Mutating a minibinder against RecX

The target was the regulatory protein RecX from Xanthomonas campestris pv. campestris.

Target sequence: MSEQAPAPKRGRRFKEQTPVQRALGLLVRREHSKKELNRKLQARGIEPEAAQAAVERLAGEGWQDDVRFAASVVRNRASSGYGPLHIRAELGTHGLDSDAVSAAMATFEGDWTENALDLIRRRFGEDGPVDLAQRRKAADLLARRGFDGNSIRLATRFDLED

Starting binder: VSERIFRELLRKIKKAKSPEEIARLAEEAVEVLLKMPLTPEEMREYGKELFKDLREQGYEVDDED

All structures and binding changes described here were computed predictions, not measurements.

Round 1 changed binder Glu31 to Asp, Asp62 to Trp and Glu64 to Asp. In the starting design, the first reference, these formed salt bridges with target Arg57, with Arg22 and Arg44, and with Arg30, respectively. The mutations produced no net change in predicted binding, so the reference stayed. Asp31 kept its bridge, Asp64 switched to target Arg44, and Trp62 lay against target Arg22, Leu26, Leu41 and Arg44. Packing may have compensated for lost charge pairing.

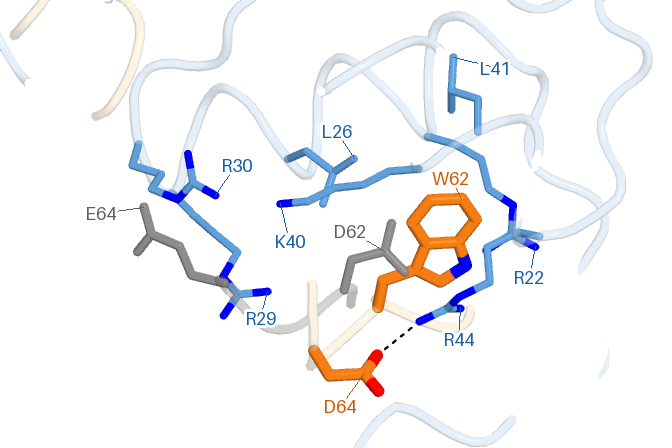
Asp62 to Trp and Glu64 to Asp near target Arg22, Arg30 and Arg44, with old side chains gray, new ones orange and target residues blue. Dashes in these pictures mark polar contacts in a single prediction; the text counts only contacts that most of the models share.

Round 2 tried Leu34 to Met and Asp62 to Tyr. Leu34 had rested on target Leu58, Glu61 and Trp63, while Asp62 paired with target arginines. One would expect this variant to bind far more weakly than the reference. The binder shifted, Met34 lost target Trp63, and Tyr62 made no salt bridge. Since position 62 had tolerated another aromatic residue, methionine seemed the likelier cause.

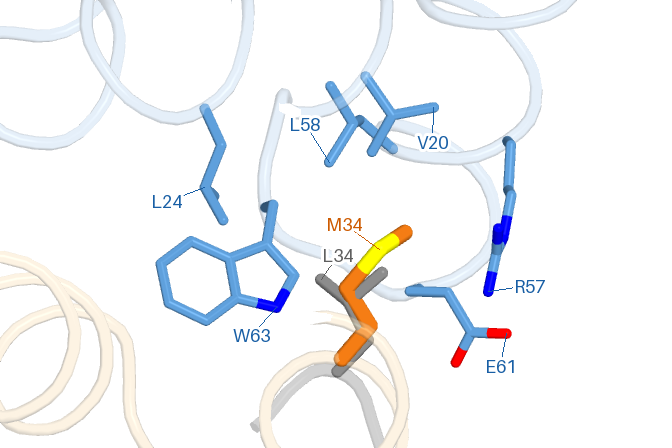
Leu34 to Met near target Val20, Leu58 and Trp63.

Round 3 combined Val30 to Met, Pro40 to Tyr and Asp65 to Thr. Val30 had touched target Leu24 and Pro40 target Arg68, while Asp65 hardly engaged. Predicted affinity stood below that of the reference. Yet Met30 added target Gln21, and Tyr40 and Thr65 hydrogen-bonded to target Glu31 and Lys40. Binder Met43 lost target Gly62, but the contacts offered no clear explanation.

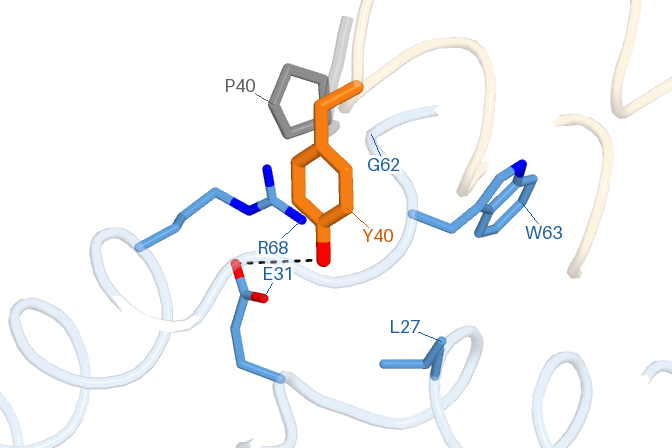
Pro40 to Tyr near target Glu31 and Arg68.

Round 4 reversed charges with Lys48 to Glu and Glu64 to Lys, whose partners had been target Val28 and Arg30. Introduced into the reference, they produced a loss in predicted binding. The binder moved, and although Glu48 still touched Val28, Lys64 sat near target Arg22 and Arg44. Trading a salt bridge for repulsion between positive charges probably contributed.

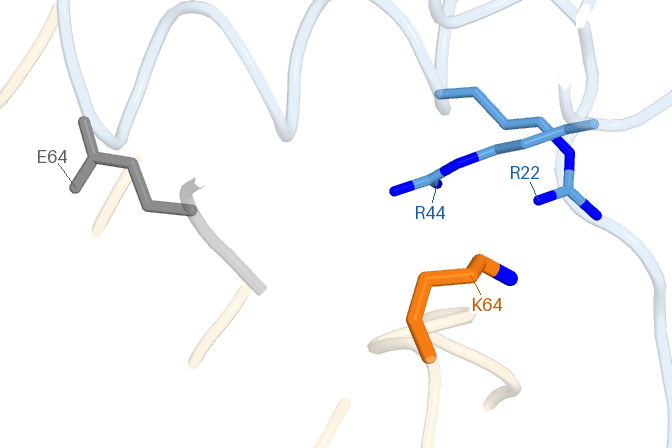
Glu64 to Lys near target Arg22 and Arg44, with the old binder overlaid on the new pose.

Round 5 made Phe51 to Val and Asp62 to Glu. Phe51 had covered target Leu24, Gly25 and Val28, and Asp62 had bridged target Arg22 and Arg44. The variant was expected to bind about as tightly as the reference. In a shifted pose, Val51 only grazed the target, while Glu62 kept the Arg44 bridge. The aromatic ring appeared dispensable.

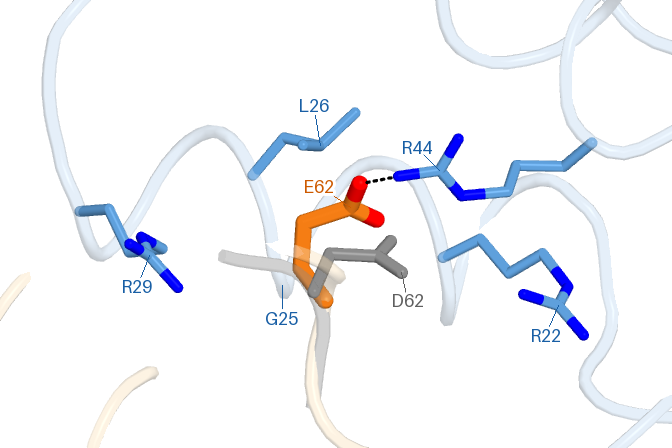
Asp62 to Glu near target Arg22, Leu26 and Arg44.

Round 6 joined Lys17 to Glu and Met43 to Trp with Asp62 to Glu in the arginine-facing tail. Lys17 had no steady partner, whereas Met43 lay on target Gly62 and Trp63. Computed affinity fell far below the reference's. The binder could not be placed reliably, leaving no contacts to interpret. Glu62 had been tolerated, so suspicion fell on the bulky tryptophan or the charge reversal at 17.

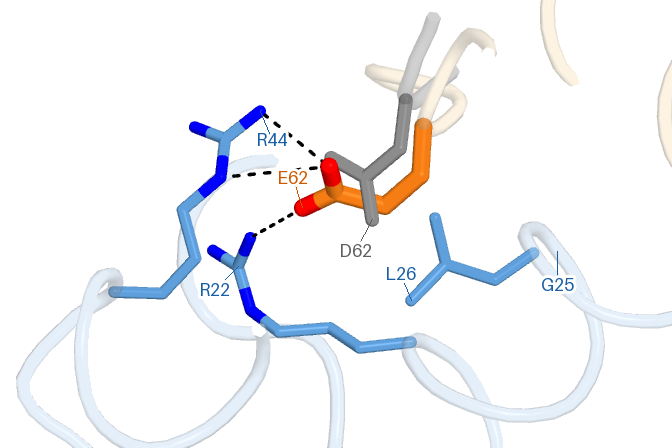
Asp62 to Glu near target Arg22, Gly25, Leu26 and Arg44.

Round 7 changed the unengaged Lys17 to Leu, and Met43, beside target Gly62 and Trp63, to His. Together they produced a large loss in predicted binding. Again no trustworthy arrangement emerged. A rigid ring might have fitted position 43 less well than a flexible chain, although both this round and the previous one also removed Lys17.

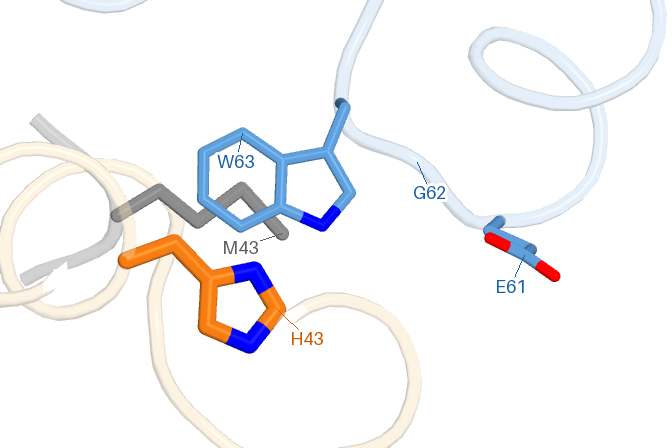
Met43 to His near target Glu61, Gly62 and Trp63.

Round 8 brought Ala26 to Gln, Glu27 to Ser and Leu33 to Tyr. The first two had brushed target Gln21, and Leu33 had leaned on target Trp63. One would expect far weaker binding than with the reference. The binder's placement was uncertain. Tyrosine may have crowded Trp63, but its effect could not be separated from the others.

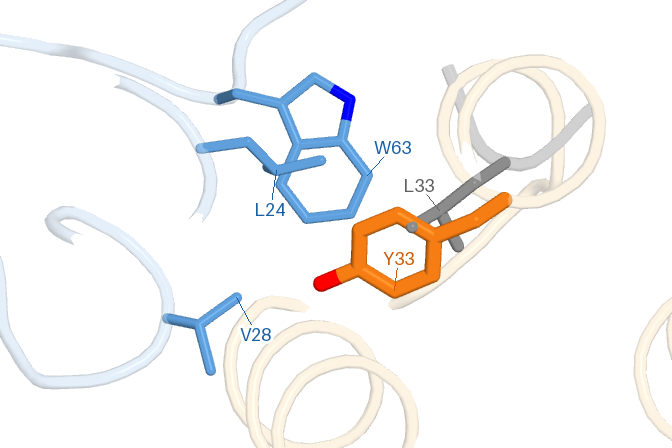
Leu33 to Tyr near target Leu24, Val28 and Trp63.

Round 9 tested Pro19 to Val, Met43 to Phe and Val61 to Tyr. Only Met43 had made substantial contact, with target Gly62 and Trp63. Modelled affinity stood below the reference's. The binder repositioned, with Phe43 against target Leu24 and Trp63, while binder Leu33 lost Trp63. Val19 found partners near the target's N terminus, and Tyr61 stayed marginal. A ring at 43 was again a plausible culprit.

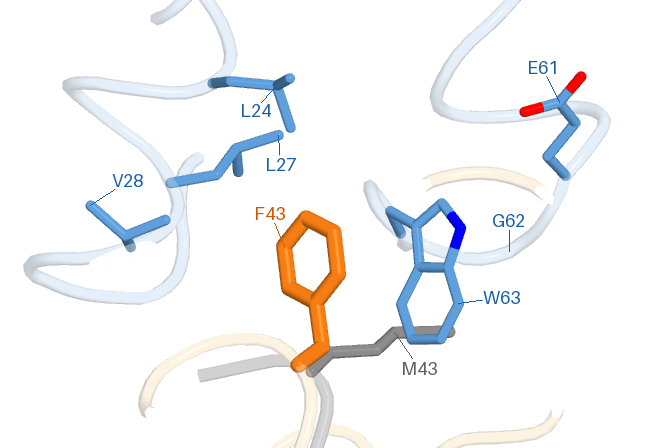
Met43 to Phe near target Leu24, Gly62 and Trp63.

Round 10 introduced Pro19 to Tyr, Glu31 to Leu and Asp63 to Trp. Glu31 had paired with target Arg57, and the others had little contact. The mutations produced a large loss in computed binding. Tyr19 reached target Arg12 and Phe14, and Trp63 target Pro6 and Lys9, but the salt bridges to target Arg57 and Arg22 vanished. Removing acids probably suited this positively charged surface poorly.

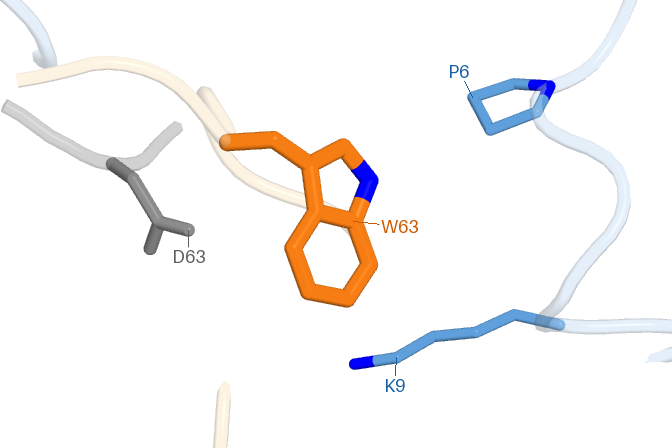
Asp63 to Trp near target Pro6 and Lys9, with the old binder overlaid on the new pose.

Round 11 paired Glu27 to Asn with Phe51 to Gln. Glu27 had skimmed target Thr18 and Gln21, and Phe51 had spanned target Leu24, Gly25 and Val28. One would expect binding about as tight as the reference's. Asn27 remained peripheral and Gln51 kept only Gly25, again suggesting that the ring contributed less than its contacts implied.

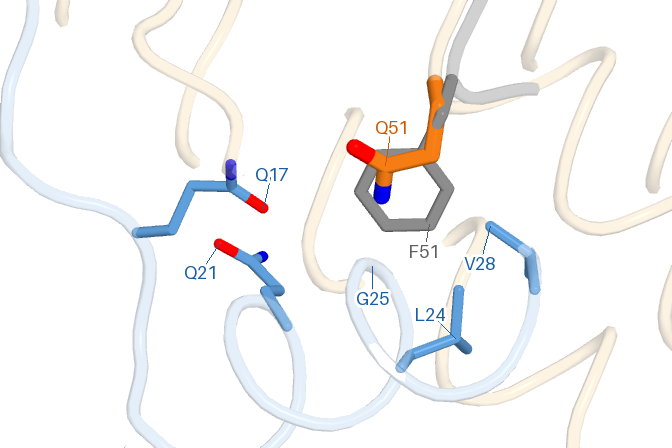
Phe51 to Gln near target Leu24, Gly25 and Val28.

Round 12 made Leu34 to Ile and Met43 to Lys, both at positions touching target Trp63. Predicted affinity stood above that of the reference, and this variant replaced it. Ile34 nestled against target Arg57, Leu58 and Trp63, with a backbone hydrogen bond to Trp63. Lys43 retained target Gly62 and Trp63 and hydrogen-bonded to the backbone of target Glu61. Lysine can pack like methionine while donating hydrogen bonds, and isoleucine may have fitted better, but neither was tested alone.

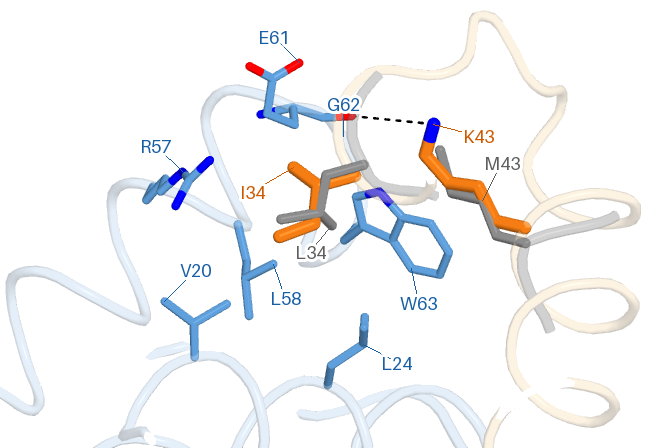
Leu34 to Ile and Met43 to Lys near target Leu58, Glu61 and Trp63.

Round 13 tried Glu27 to Thr, Tyr59 to Lys and Glu60 to Asn. Tyr59 and Glu60 had contacted target Gln17, and Tyr59 had bonded to target Gln21, which Glu27 grazed. The mutations produced no net change in predicted binding. As the binder shifted, Thr27 bonded to target Gln21, Lys59 met target Arg10 and Asn60 bonded to target Glu3. These polar contacts seemed interchangeable with the old ones.

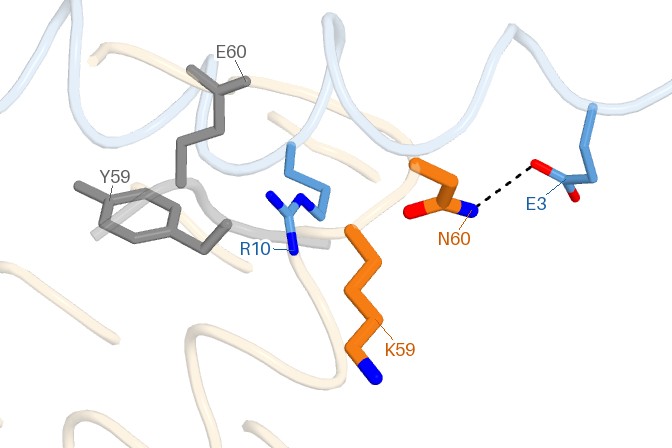
Tyr59 to Lys and Glu60 to Asn near target Glu3 and Arg10, with the old binder overlaid on the new pose.

Round 14 combined Lys43 to Arg, Leu50 to Tyr and Asp63 to Thr. Lys43 had bonded to the backbone of target Glu61, while the others scarcely engaged. The variant was expected to bind slightly more tightly, and became the reference. Arg43 bonded to the backbones of target Glu61 and Gly62, Tyr50 bonded to target Gln21, and Thr63 stayed marginal. The added hydrogen bonds may have helped, tempered by repulsion between Arg43 and target Arg68.

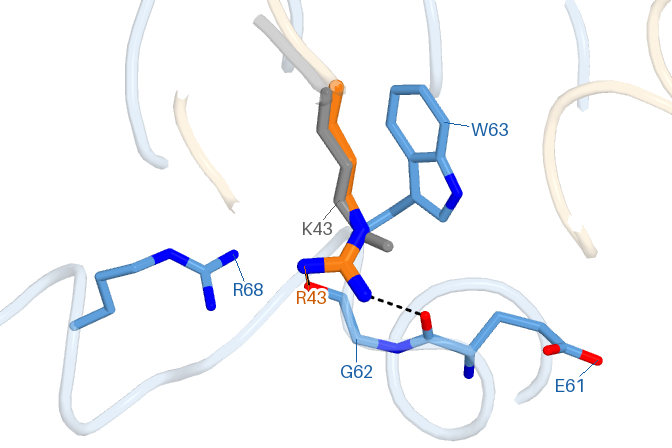
Lys43 to Arg near target Glu61, Gly62 and Arg68.

Round 15 changed Ala26 to Ser, Gly58 to Tyr and Asp62 to His. The small residues had hardly reached the target, whereas Asp62 bridged target Arg22 and Arg44. Computed affinity stood level with the reference's. In an altered pose, His62 lost those bridges, while Ser26 and Tyr58 hydrogen-bonded to target Gln21, and Tyr58 also to target Gln17. Gains and losses plausibly cancelled.

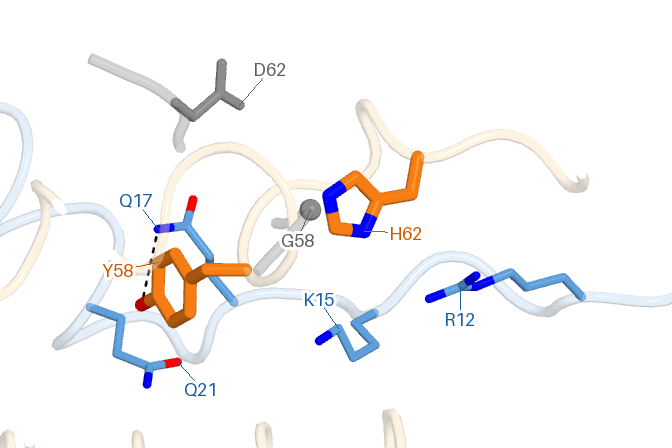
Asp62 to His and Gly58 to Tyr near target Arg12, Gln17 and Gln21, with the old binder overlaid on the new pose.

Round 16 brought Glu31 to Asp, Glu41 to Ala and Tyr59 to Met. Glu31 had paired with target Arg57, Tyr59 had touched target Phe14, and Glu41 had no lasting partner. The mutations produced a slight gain in predicted binding and were carried into the reference. Asp31 kept the bridge, while Ala41 and Met59 made no steady contact. The contacts did not explain the gain.

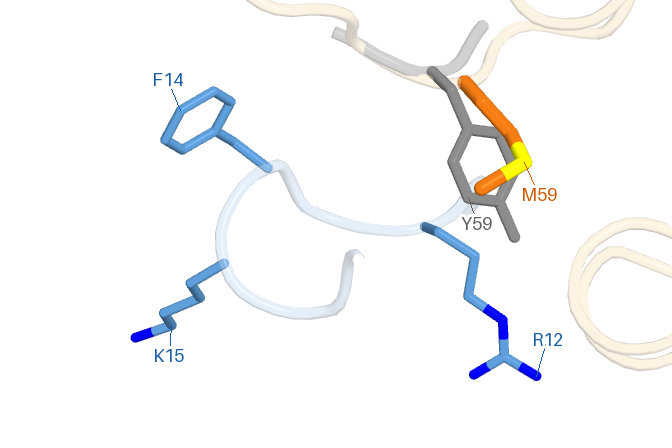
Tyr59 to Met near target Arg12, Phe14 and Lys15.

Round 17 tested Pro40 to Val and Gln57 to Arg. Pro40 had rested on target Arg68, and Gln57 had no regular partner. One would expect this variant to bind about as tightly as the reference. Val40 kept that contact and the binder's new arginine stayed unengaged, suggesting that another compact nonpolar residue could serve at 40.

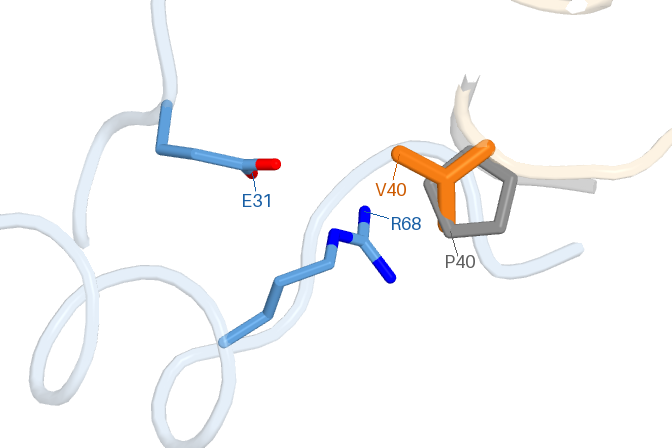
Pro40 to Val near target Glu31 and Arg68.

Round 18 made Asp31 to Glu, Arg43 to Met and Met59 to Tyr, all starting residues. Asp31 had bridged target Arg57, Arg43 had bonded to target Glu61 and Gly62, and Met59 had been free. Predicted affinity stood level with that of the reference, which was retained. Glu31 kept the bridge, Met43 kept its packing without the hydrogen bonds, and Tyr59 engaged target Phe14, Gln17 and Gln21. Either tyrosine compensated, or the hydrogen bonds at 43 mattered little.

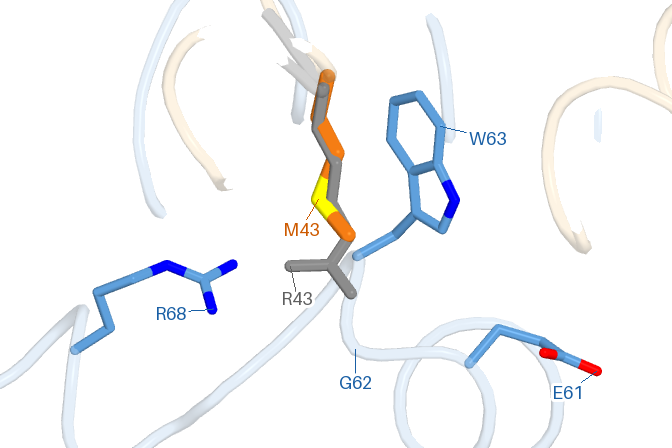
Arg43 to Met near target Glu61, Gly62 and Trp63.

The best design came from round 16 and was predicted to bind far better than the start, with a confidently modelled interface. It carried the new residues Asp31, Ile34, Ala41, Arg43, Tyr50, Met59 and Thr63.

Final binder: VSERIFRELLRKIKKAKSPEEIARLAEEAVDVLIKMPLTPAERREYGKEYFKDLREQGMEVDTED

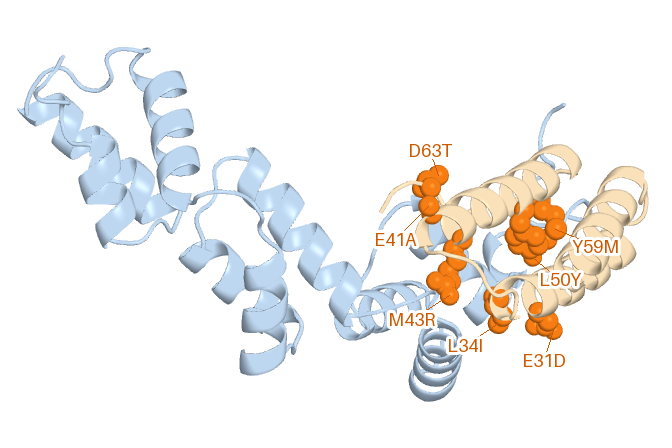
The final complex, with the target pale blue, the binder pale orange and side chains that differ from the start as orange spheres.

The predictions favored a binder that surrounded target Trp63 with nonaromatic side chains: leucine at 33, isoleucine at 34, and a long, flexible arginine, lysine or methionine at 43. Around that core, they favored an acid at 31 for target Arg57, a compact residue at 40 against target Arg68, possibly tyrosine at 50 for target Gln21, and an acid at 64 facing the target's arginines. Binder positions 27, 51, 59 and 62 accepted varied chemistry.

The predictions argued most consistently against rings at binder position 43, and more tentatively against tyrosine at 33 or 40, methionine at 34, leucine at 31, lysine at 64, and replacing Lys17 or Pro19. Because mutations always came in groups, each of these preferences remained an inference.